The starting design was a 79-residue minibinder with two helices, modelled against a largely helical face of an integral membrane protein from Trichoderma.

Target: MPFSASTWNSLGLSVAATFAILGSSALFDTERTAELFSLEPSTPPFVNEEQSRSSDRVVAILVGSRDLTMATMLVALHRAGMRDAMGTVILSSMGICVADLYIVWRAGKKVETTLFAVGAAVWAVIGFGLKGYLD

Starting binder: NALTAAIYEKLAIFVSDNIAGVDTLEDLIADGKSTEDVNAFITDFISAIHAAGLEILDMLKERKRQGAEEAAEEAEEHN

Here is the predicted structure of the unmutated complex.
């Protein structure tokens, strides 16, 4: 039995909340964010801490602004009652999630790969449900 | 340096583009645009943001590569 329209809207808002949390967290935990996205190359840390801090700051702003933008778009579409468009946002962001998943998998981060894969699967289901494909 | 300045410039444009994209979406909603039109914008916008983000990440990797070369040269000088 498919979920009701009210349930899909609630799940869509849950995705928006997740984006808001991830975006805010990226701005506060820049070192973890940079590590997760595999911007730390195989080269060891070096004495140039300013360049390392600059890279962490760039990644934090990049991920933070991107994820907060997605959250804002989802909220705006929810307020407008545009459930199909909410699904479009979520499914279009899957390209980003797949690329991130591949990068994390190639880096050998098995725990993070599993978390991203589960999250991506959940988001795909929500996106398809918002568009009515699971009715 | 020039690469660092270019990275911050691209990042500023990236943030500006994200803000502009949200504003455009809200305008499309206010104008009563069809779901089809809104979906097309969303798809194009998210693709552009993804590409811009990858460009910035590539620039960071290049800067890190240059830093690793400098560190390797200093290590050789101490040996």
């Amino acid at each position: 039995m498919p979920f009701s329209a009210s349930t899909w809207n609630s799940l869509g808002l849950s995705v928006a909340a997740t984006f808001a949390i991830l975006g805010s967290s990226a701005l506060f935990d820049t070192e973890r964010t940079a590590e997760l996205f595999s911007l730390e190359p195989s080269t060891p840390p070096f004495v140039n801490e300013e360049q390392s801090r600059s890279s962490d700051r760039v990644v934090a702003i990049l991920v933070g602004s991107r994820d907060l933008t997605m959250a804002t778009m989802l909220v705006a579409l929810h307020r407008a009652g545009m459930r199909d468009a909410m699904g479009t946002v979520i499914l279009s962001s899957m390209g980003i999630c797949v690329a991130d998943l591949y990068i994390v998998w190639r880096a050998g981060k098995k725990v993070e790969t599993t978390l991203f894969a589960v999250g991506a699967a959940v988001w795909a289901v929500i996106g398809f449900g918002l568009k009515g494909y699971l009715d | 340096n020039a690469l660092t300045a270019a990275i911050y410039e691209k990042l500023a444009i990236f943030v500006s583009d994200n803000i502009a994209g949200v504003d455009t979406l809200e305008d499309l909603i206010a104008d009563g645009k069809s779901t089809e039109d809104v979906n097309a914008f969303i798809t194009d916008f998210i693709s552009a943001i993804h590409a811009a983000g990858l460009e910035i990440l590539d620039m960071l990797k290049e800067r890190k590569r240059q830093g690793a070369e400098e560190a390797a040269e200093e290590a050789e000088e101490h040996n």

Every structure and outcome here came from prediction, with nothing measured at the bench.

Binder helix 1 ran from target S54 to A80, with N18 hydrogen-bonded to target T69 midway. Helix 2 returned alongside, setting I42, F45 and I46 into a hydrophobic patch around target M70, M73 and V89. Farther along, L60 rested on target L39, S55 and V58, and R63 hydrogen-bonded to target Q51, S54 and S55.

## Mutant 1

Checked V38A/I56K/L60M in silico; it looked like a downgrade from the start. A38 nearly let go of target M82, K56 reached target L62, and M60 traded target L39 for V59. Poorer hydrophobic fit may have outweighed the new contacts.

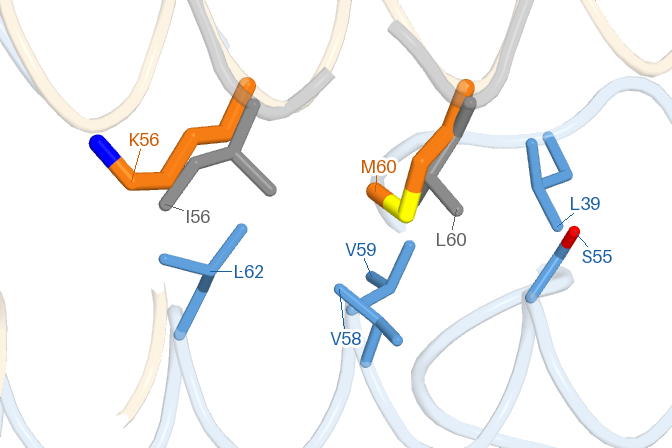
L60M and I56K near target L39, V59 and L62, with old side chains gray, new ones orange and target residues blue. These views use one predicted model apiece and draw its polar contacts as dashes; some don't hold up in repeat predictions, and the text doesn't count them.

## Mutant 2

With A2P/L57Y/K64R, the binder was predicted to outbind the start. Y57 added target L39 to its packing, and R64, where lysine had only grazed the surface, lay against target F46 and formed a salt bridge with target E40. P2 made no stable contact, so a better grip on this target loop was the likely cause. All three substitutions were carried forward as the current lead.

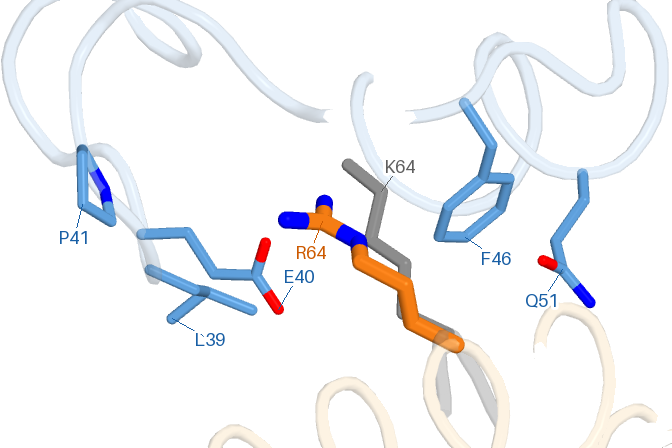
K64R beside target E40 and F46.

## Mutant 3

My guess from the modelling was that L11R/R63K weakened binding. R11 lost leucine's contact with target L62, and K63 lost all of arginine's hydrogen bonds. Lysine's single amine probably could not span the partners of a broad guanidinium group.

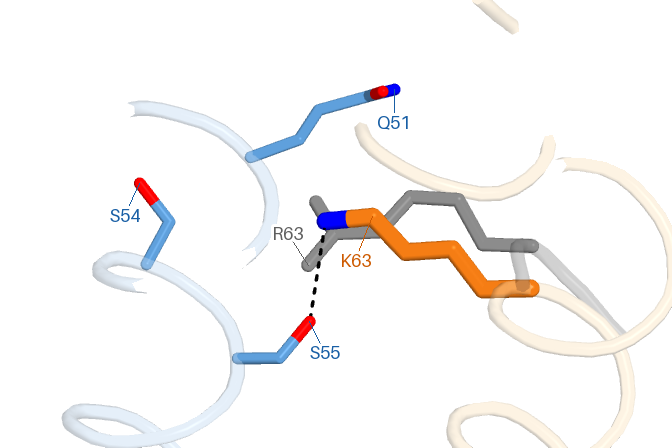
R63K beside target Q51, S54 and S55.

## Mutant 4

Compared with the current lead, L25E/L60I/R63K showed a large loss of predicted affinity. The binder could not be placed reliably, leaving its contacts unknown. Putting a charge where L25 had covered target M73 and L77 was one plausible cost.

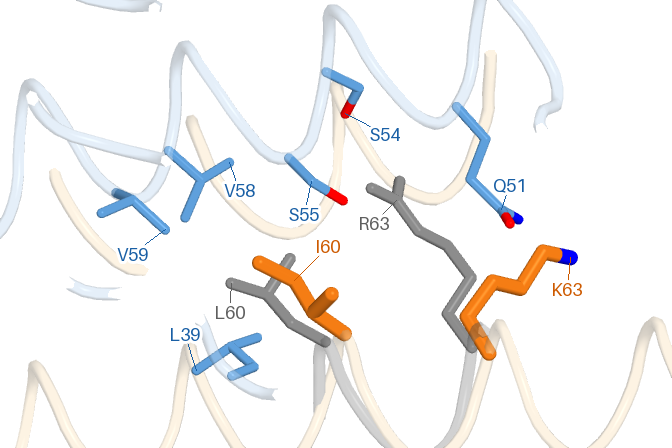
L60I and R63K laid onto the current lead's pose, near target Q51, S55 and V58.

## Mutant 5

With T35Y/R64Y, computed binding was weaker than for the current lead. Y35 gained a hydrogen bond to the backbone of target G81, but uncharged Y64 gave up target F46 and the salt bridge. Neighbouring R63 also lost its hydrogen bonds, perhaps the greater cost.

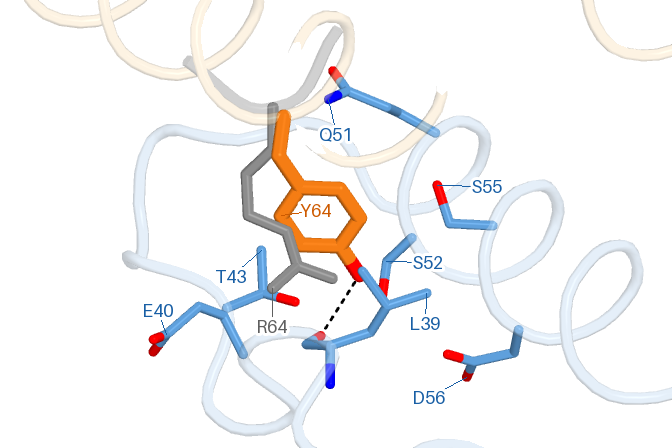
R64Y beside target L39, E40 and S55.

## Mutant 6

N18Y/H50Y/L60M was predicted to be sharply affinity-lowering. The tyrosines added packing against target S65 and A99, but Y18 lost the hydrogen bond to target T69, and M60 left target L39. Extra bulk apparently did not compensate.

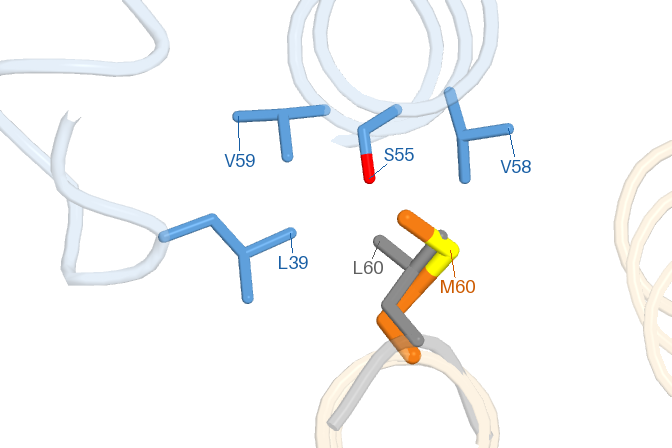
L60M beside target L39, S55 and V58.

## Mutant 7

Checked T43L/F45W/L60Q in silico; it looked like a step down. L43 settled against target T88 and W45 added target M70, while polar Q60 exchanged target L39 for hydrogen bonds to target S55. Binder I42 and I46 each shed some packing, possibly displaced by the tryptophan.

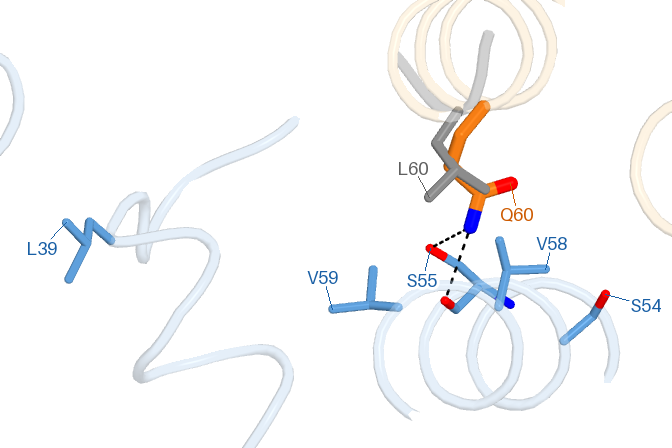
L60Q beside target L39, S55 and V58.

## Mutant 8

With I42A/I46T/I49L, the modelled binder appeared to underperform the current lead. I42 had nestled among target M73, A85, T88 and V89, a patch alanine hardly reached. T46 left target V89, and L49 made only glancing contact. The hydrophobic centre was probably underfilled.

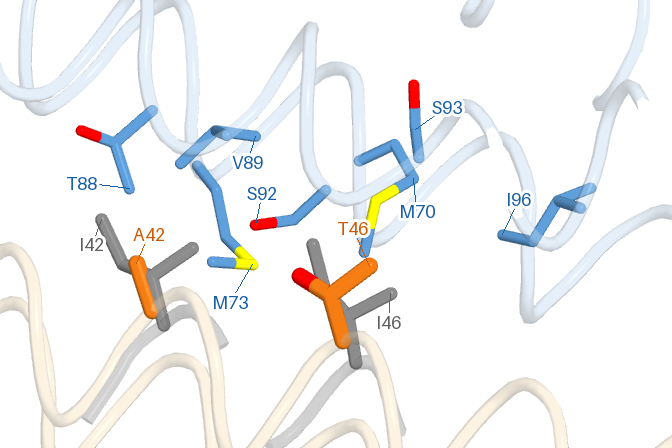
I46T and I42A among target M70, M73, V89 and S92.

## Mutant 9

My reading of the prediction was that K33E/T43N/A68V left binding essentially unchanged. N43 hydrogen-bonded to target S92, V68 met target P44, and E33 lost a faint contact with target M82. The loss of R64's salt bridge may have offset the gains. None was kept.

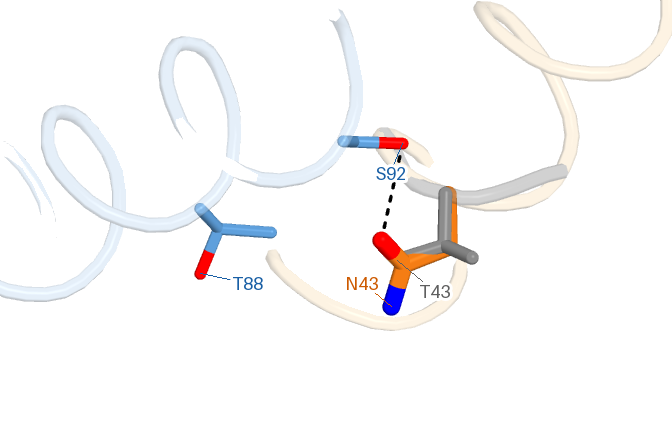
T43N beside target T88 and S92.

## Mutant 10

Against the current lead, F14Y/L25I/T35K showed no real change in computed affinity. I25 still covered target M73 and L77, and K35 still leaned on target D84. Y14 kept target L62 but lost target R66. These largely equivalent substitutions were not adopted.

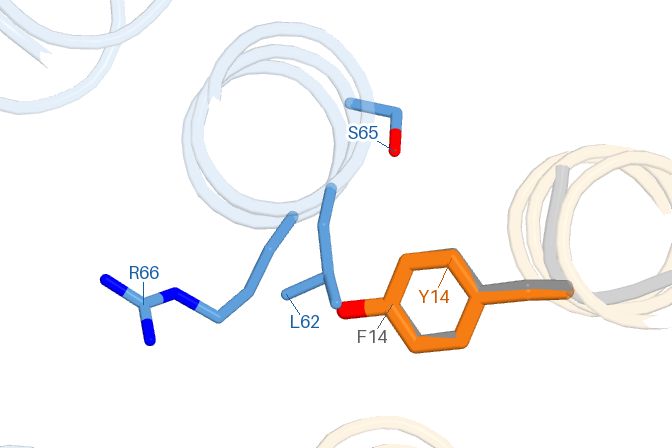
F14Y beside target L62, S65 and R66.

## Mutant 11

With Y8K/H50Q/R64K, predicted binding was about the same, and the current lead stayed. K8 lost tyrosine's hydrogen bonds to target S54 and R57, and K64 lacked the salt bridge. New backbone hydrogen bonds, from Q50 to target G95 and K64 to target L39, may have compensated.

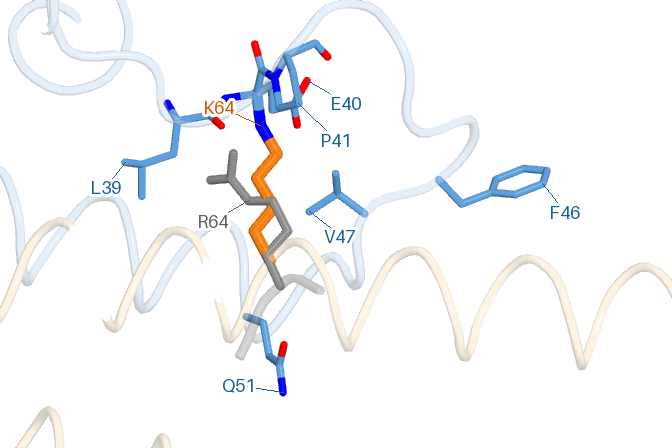
R64K beside target L39, E40, P41 and V47.

## Mutant 12

N18K/N39W/R63T was computed to be strongly affinity-lowering. No trustworthy placement emerged to explain why. All three original residues had made hydrogen bonds, N39 with target D84 and T88, so widely separated anchors may have failed together.

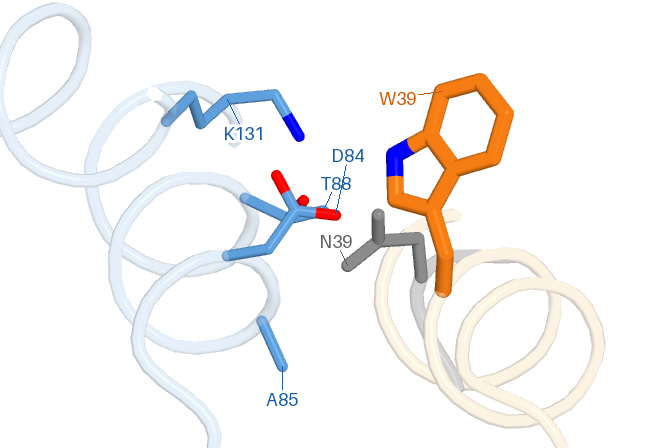
N39W near target D84 and T88.

## Mutant 13

Checked F14Y/N18Q in silico; it looked like an upgrade. Q18, one methylene longer than asparagine, kept the hydrogen bond to target T69 and added others to target S65 and the backbone of target R66. Y14 bonded to the backbone of target L62, which it had not done in mutant 10, suggesting the pair cooperated. Both joined the current lead.

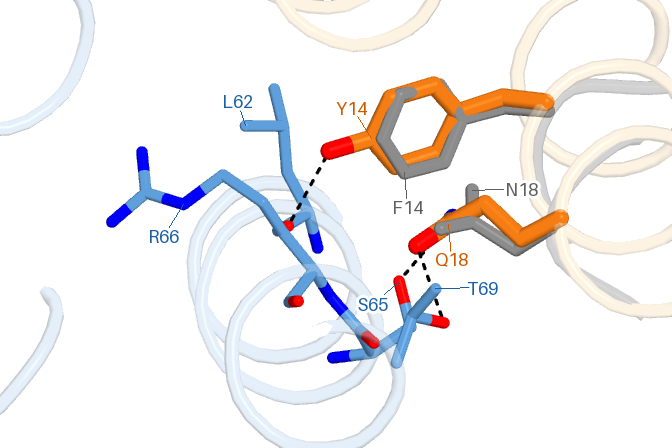
N18Q and F14Y beside target L62, S65, R66 and T69.

## Mutant 14

With I49T/Y57K/K61L, the binder was predicted to fall far short of the current lead. Y57 had hydrogen-bonded to target R106 and the backbone of target F37 and S38, while touching target L39 and I103; lysine kept almost none of this. L61 lost a salt bridge to target E40, and T49 left target R66.

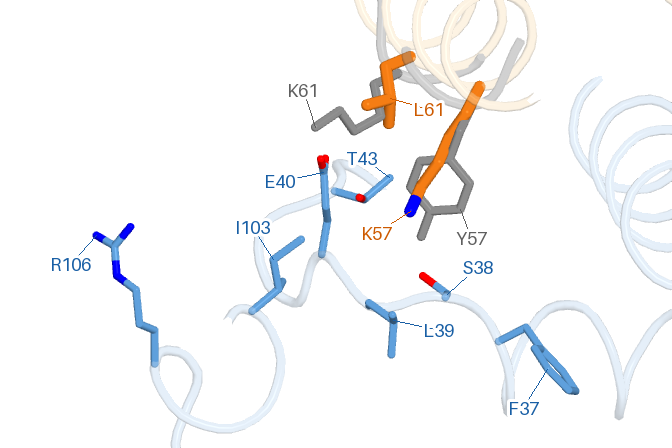
Y57K and K61L near target F37, S38, E40 and R106.

## Mutant 15

My guess from the model was that V22T/Y57Q/K61P weakened binding greatly. T22 still touched target T72, but Q57 abandoned the loop for target L62, and P61 lost target L39 and E40. Proline may also have distorted helix 2.

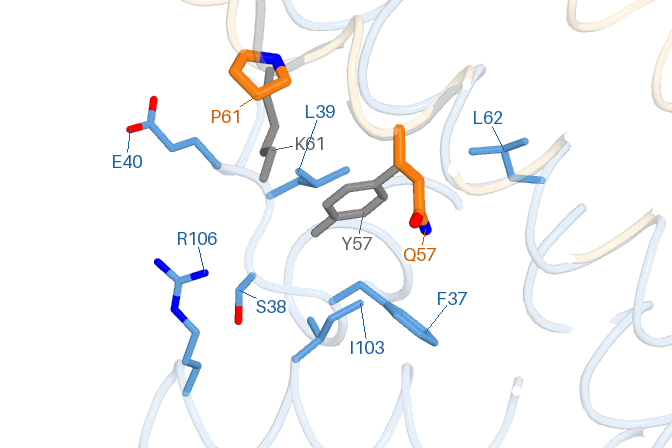
Y57Q and K61P near target L39, E40 and L62.

## Mutant 16

Compared with the current lead, Y8N/Q18Y showed a loss of predicted affinity. N8 lost touch with the target, while Y18 lay against target S65, R66 and T69 without glutamine's hydrogen bonds. Since mutant 11 had tolerated losing Y8, position 18 seemed the likelier cause.

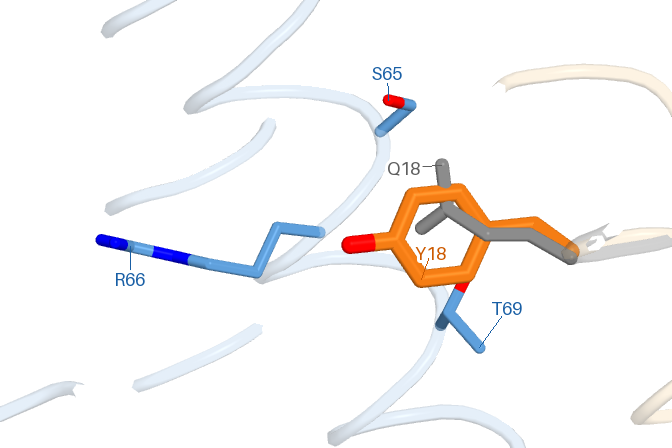
Q18Y beside target S65, R66 and T69.

## Mutant 17

With Y14F/H50V, modelled binding was weaker than for the current lead. V50 kept histidine's contacts with target G95 and I96, whereas F14 lost the backbone hydrogen bond to target L62. That pointed to the hydroxyl, although it was not tested alone.

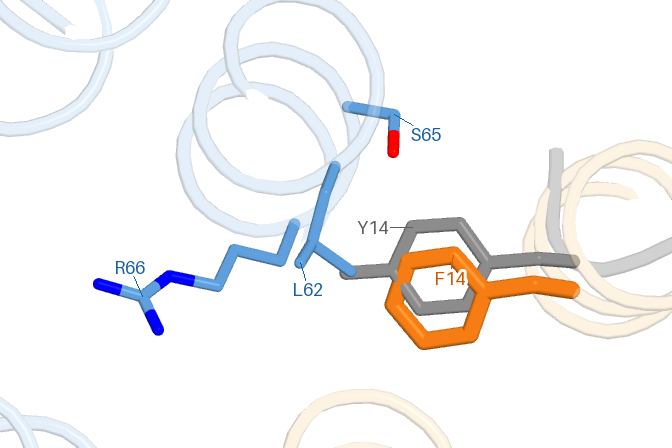
Y14F beside target L62, S65 and R66.

## Mutant 18

I7V/H50F was predicted to be affinity-lowering. V7 still met target V58, F50 traded target G95 for A99, and binder Y57 lost its bond to target S38. These small shifts did not clearly explain the result.

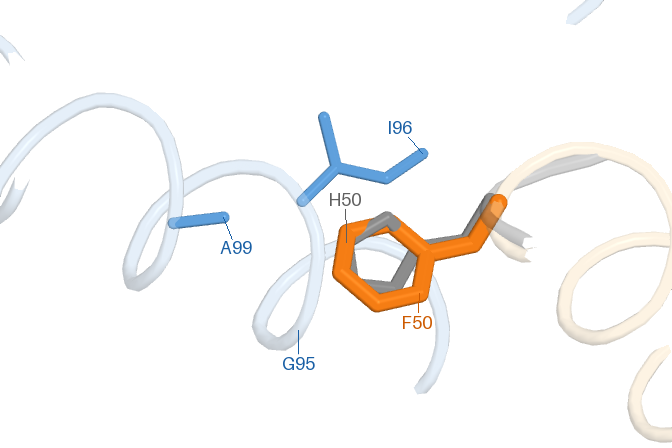
H50F beside target G95, I96 and A99.

## The final design

Mutant 13 was the best overall, carrying A2P/F14Y/N18Q/L57Y/K64R. It was predicted to bind far better than the start, with a confidently modelled interface.

Final binder: NPLTAAIYEKLAIYVSDQIAGVDTLEDLIADGKSTEDVNAFITDFISAIHAAGLEIYDMLKERRRQGAEEAAEEAEEHN

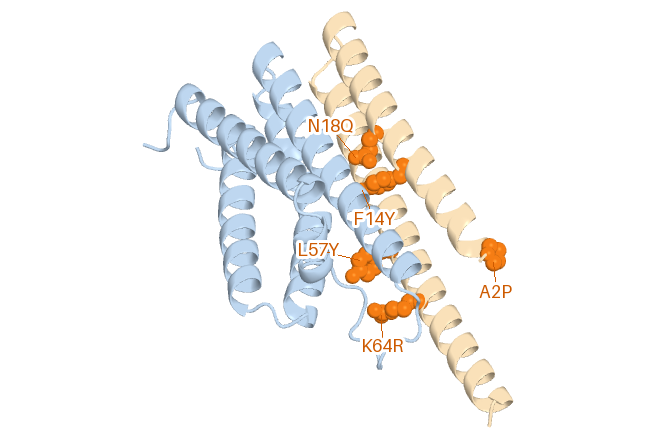
The final complex, with the target pale blue, the binder pale orange and side chains that differ from the start as orange spheres.

The predictions favored a hydrophobic centre flanked by well-placed hydrogen bonds, though grouped substitutions left each residue's share an inference. Large nonpolar side chains at binder positions 25, 42, 45 and 46 suited the patch around target M73. Tyrosine at 14 with glutamine at 18 suited the target helix from L62 to T69, and asparagine at 39 paired with target D84 and T88. At the target's F37–F46 loop, the predictions favored tyrosine at 57 and basic residues at 61 and 64, with leucine at 60 and arginine at 63 holding the adjacent target helix.

They disfavored shrinking the central hydrophobic residues, placing tyrosine at 18, or placing tyrosine, phenylalanine or valine at 50. Every mutant that replaced Y57, L60, K61 or R63 was predicted to bind worse.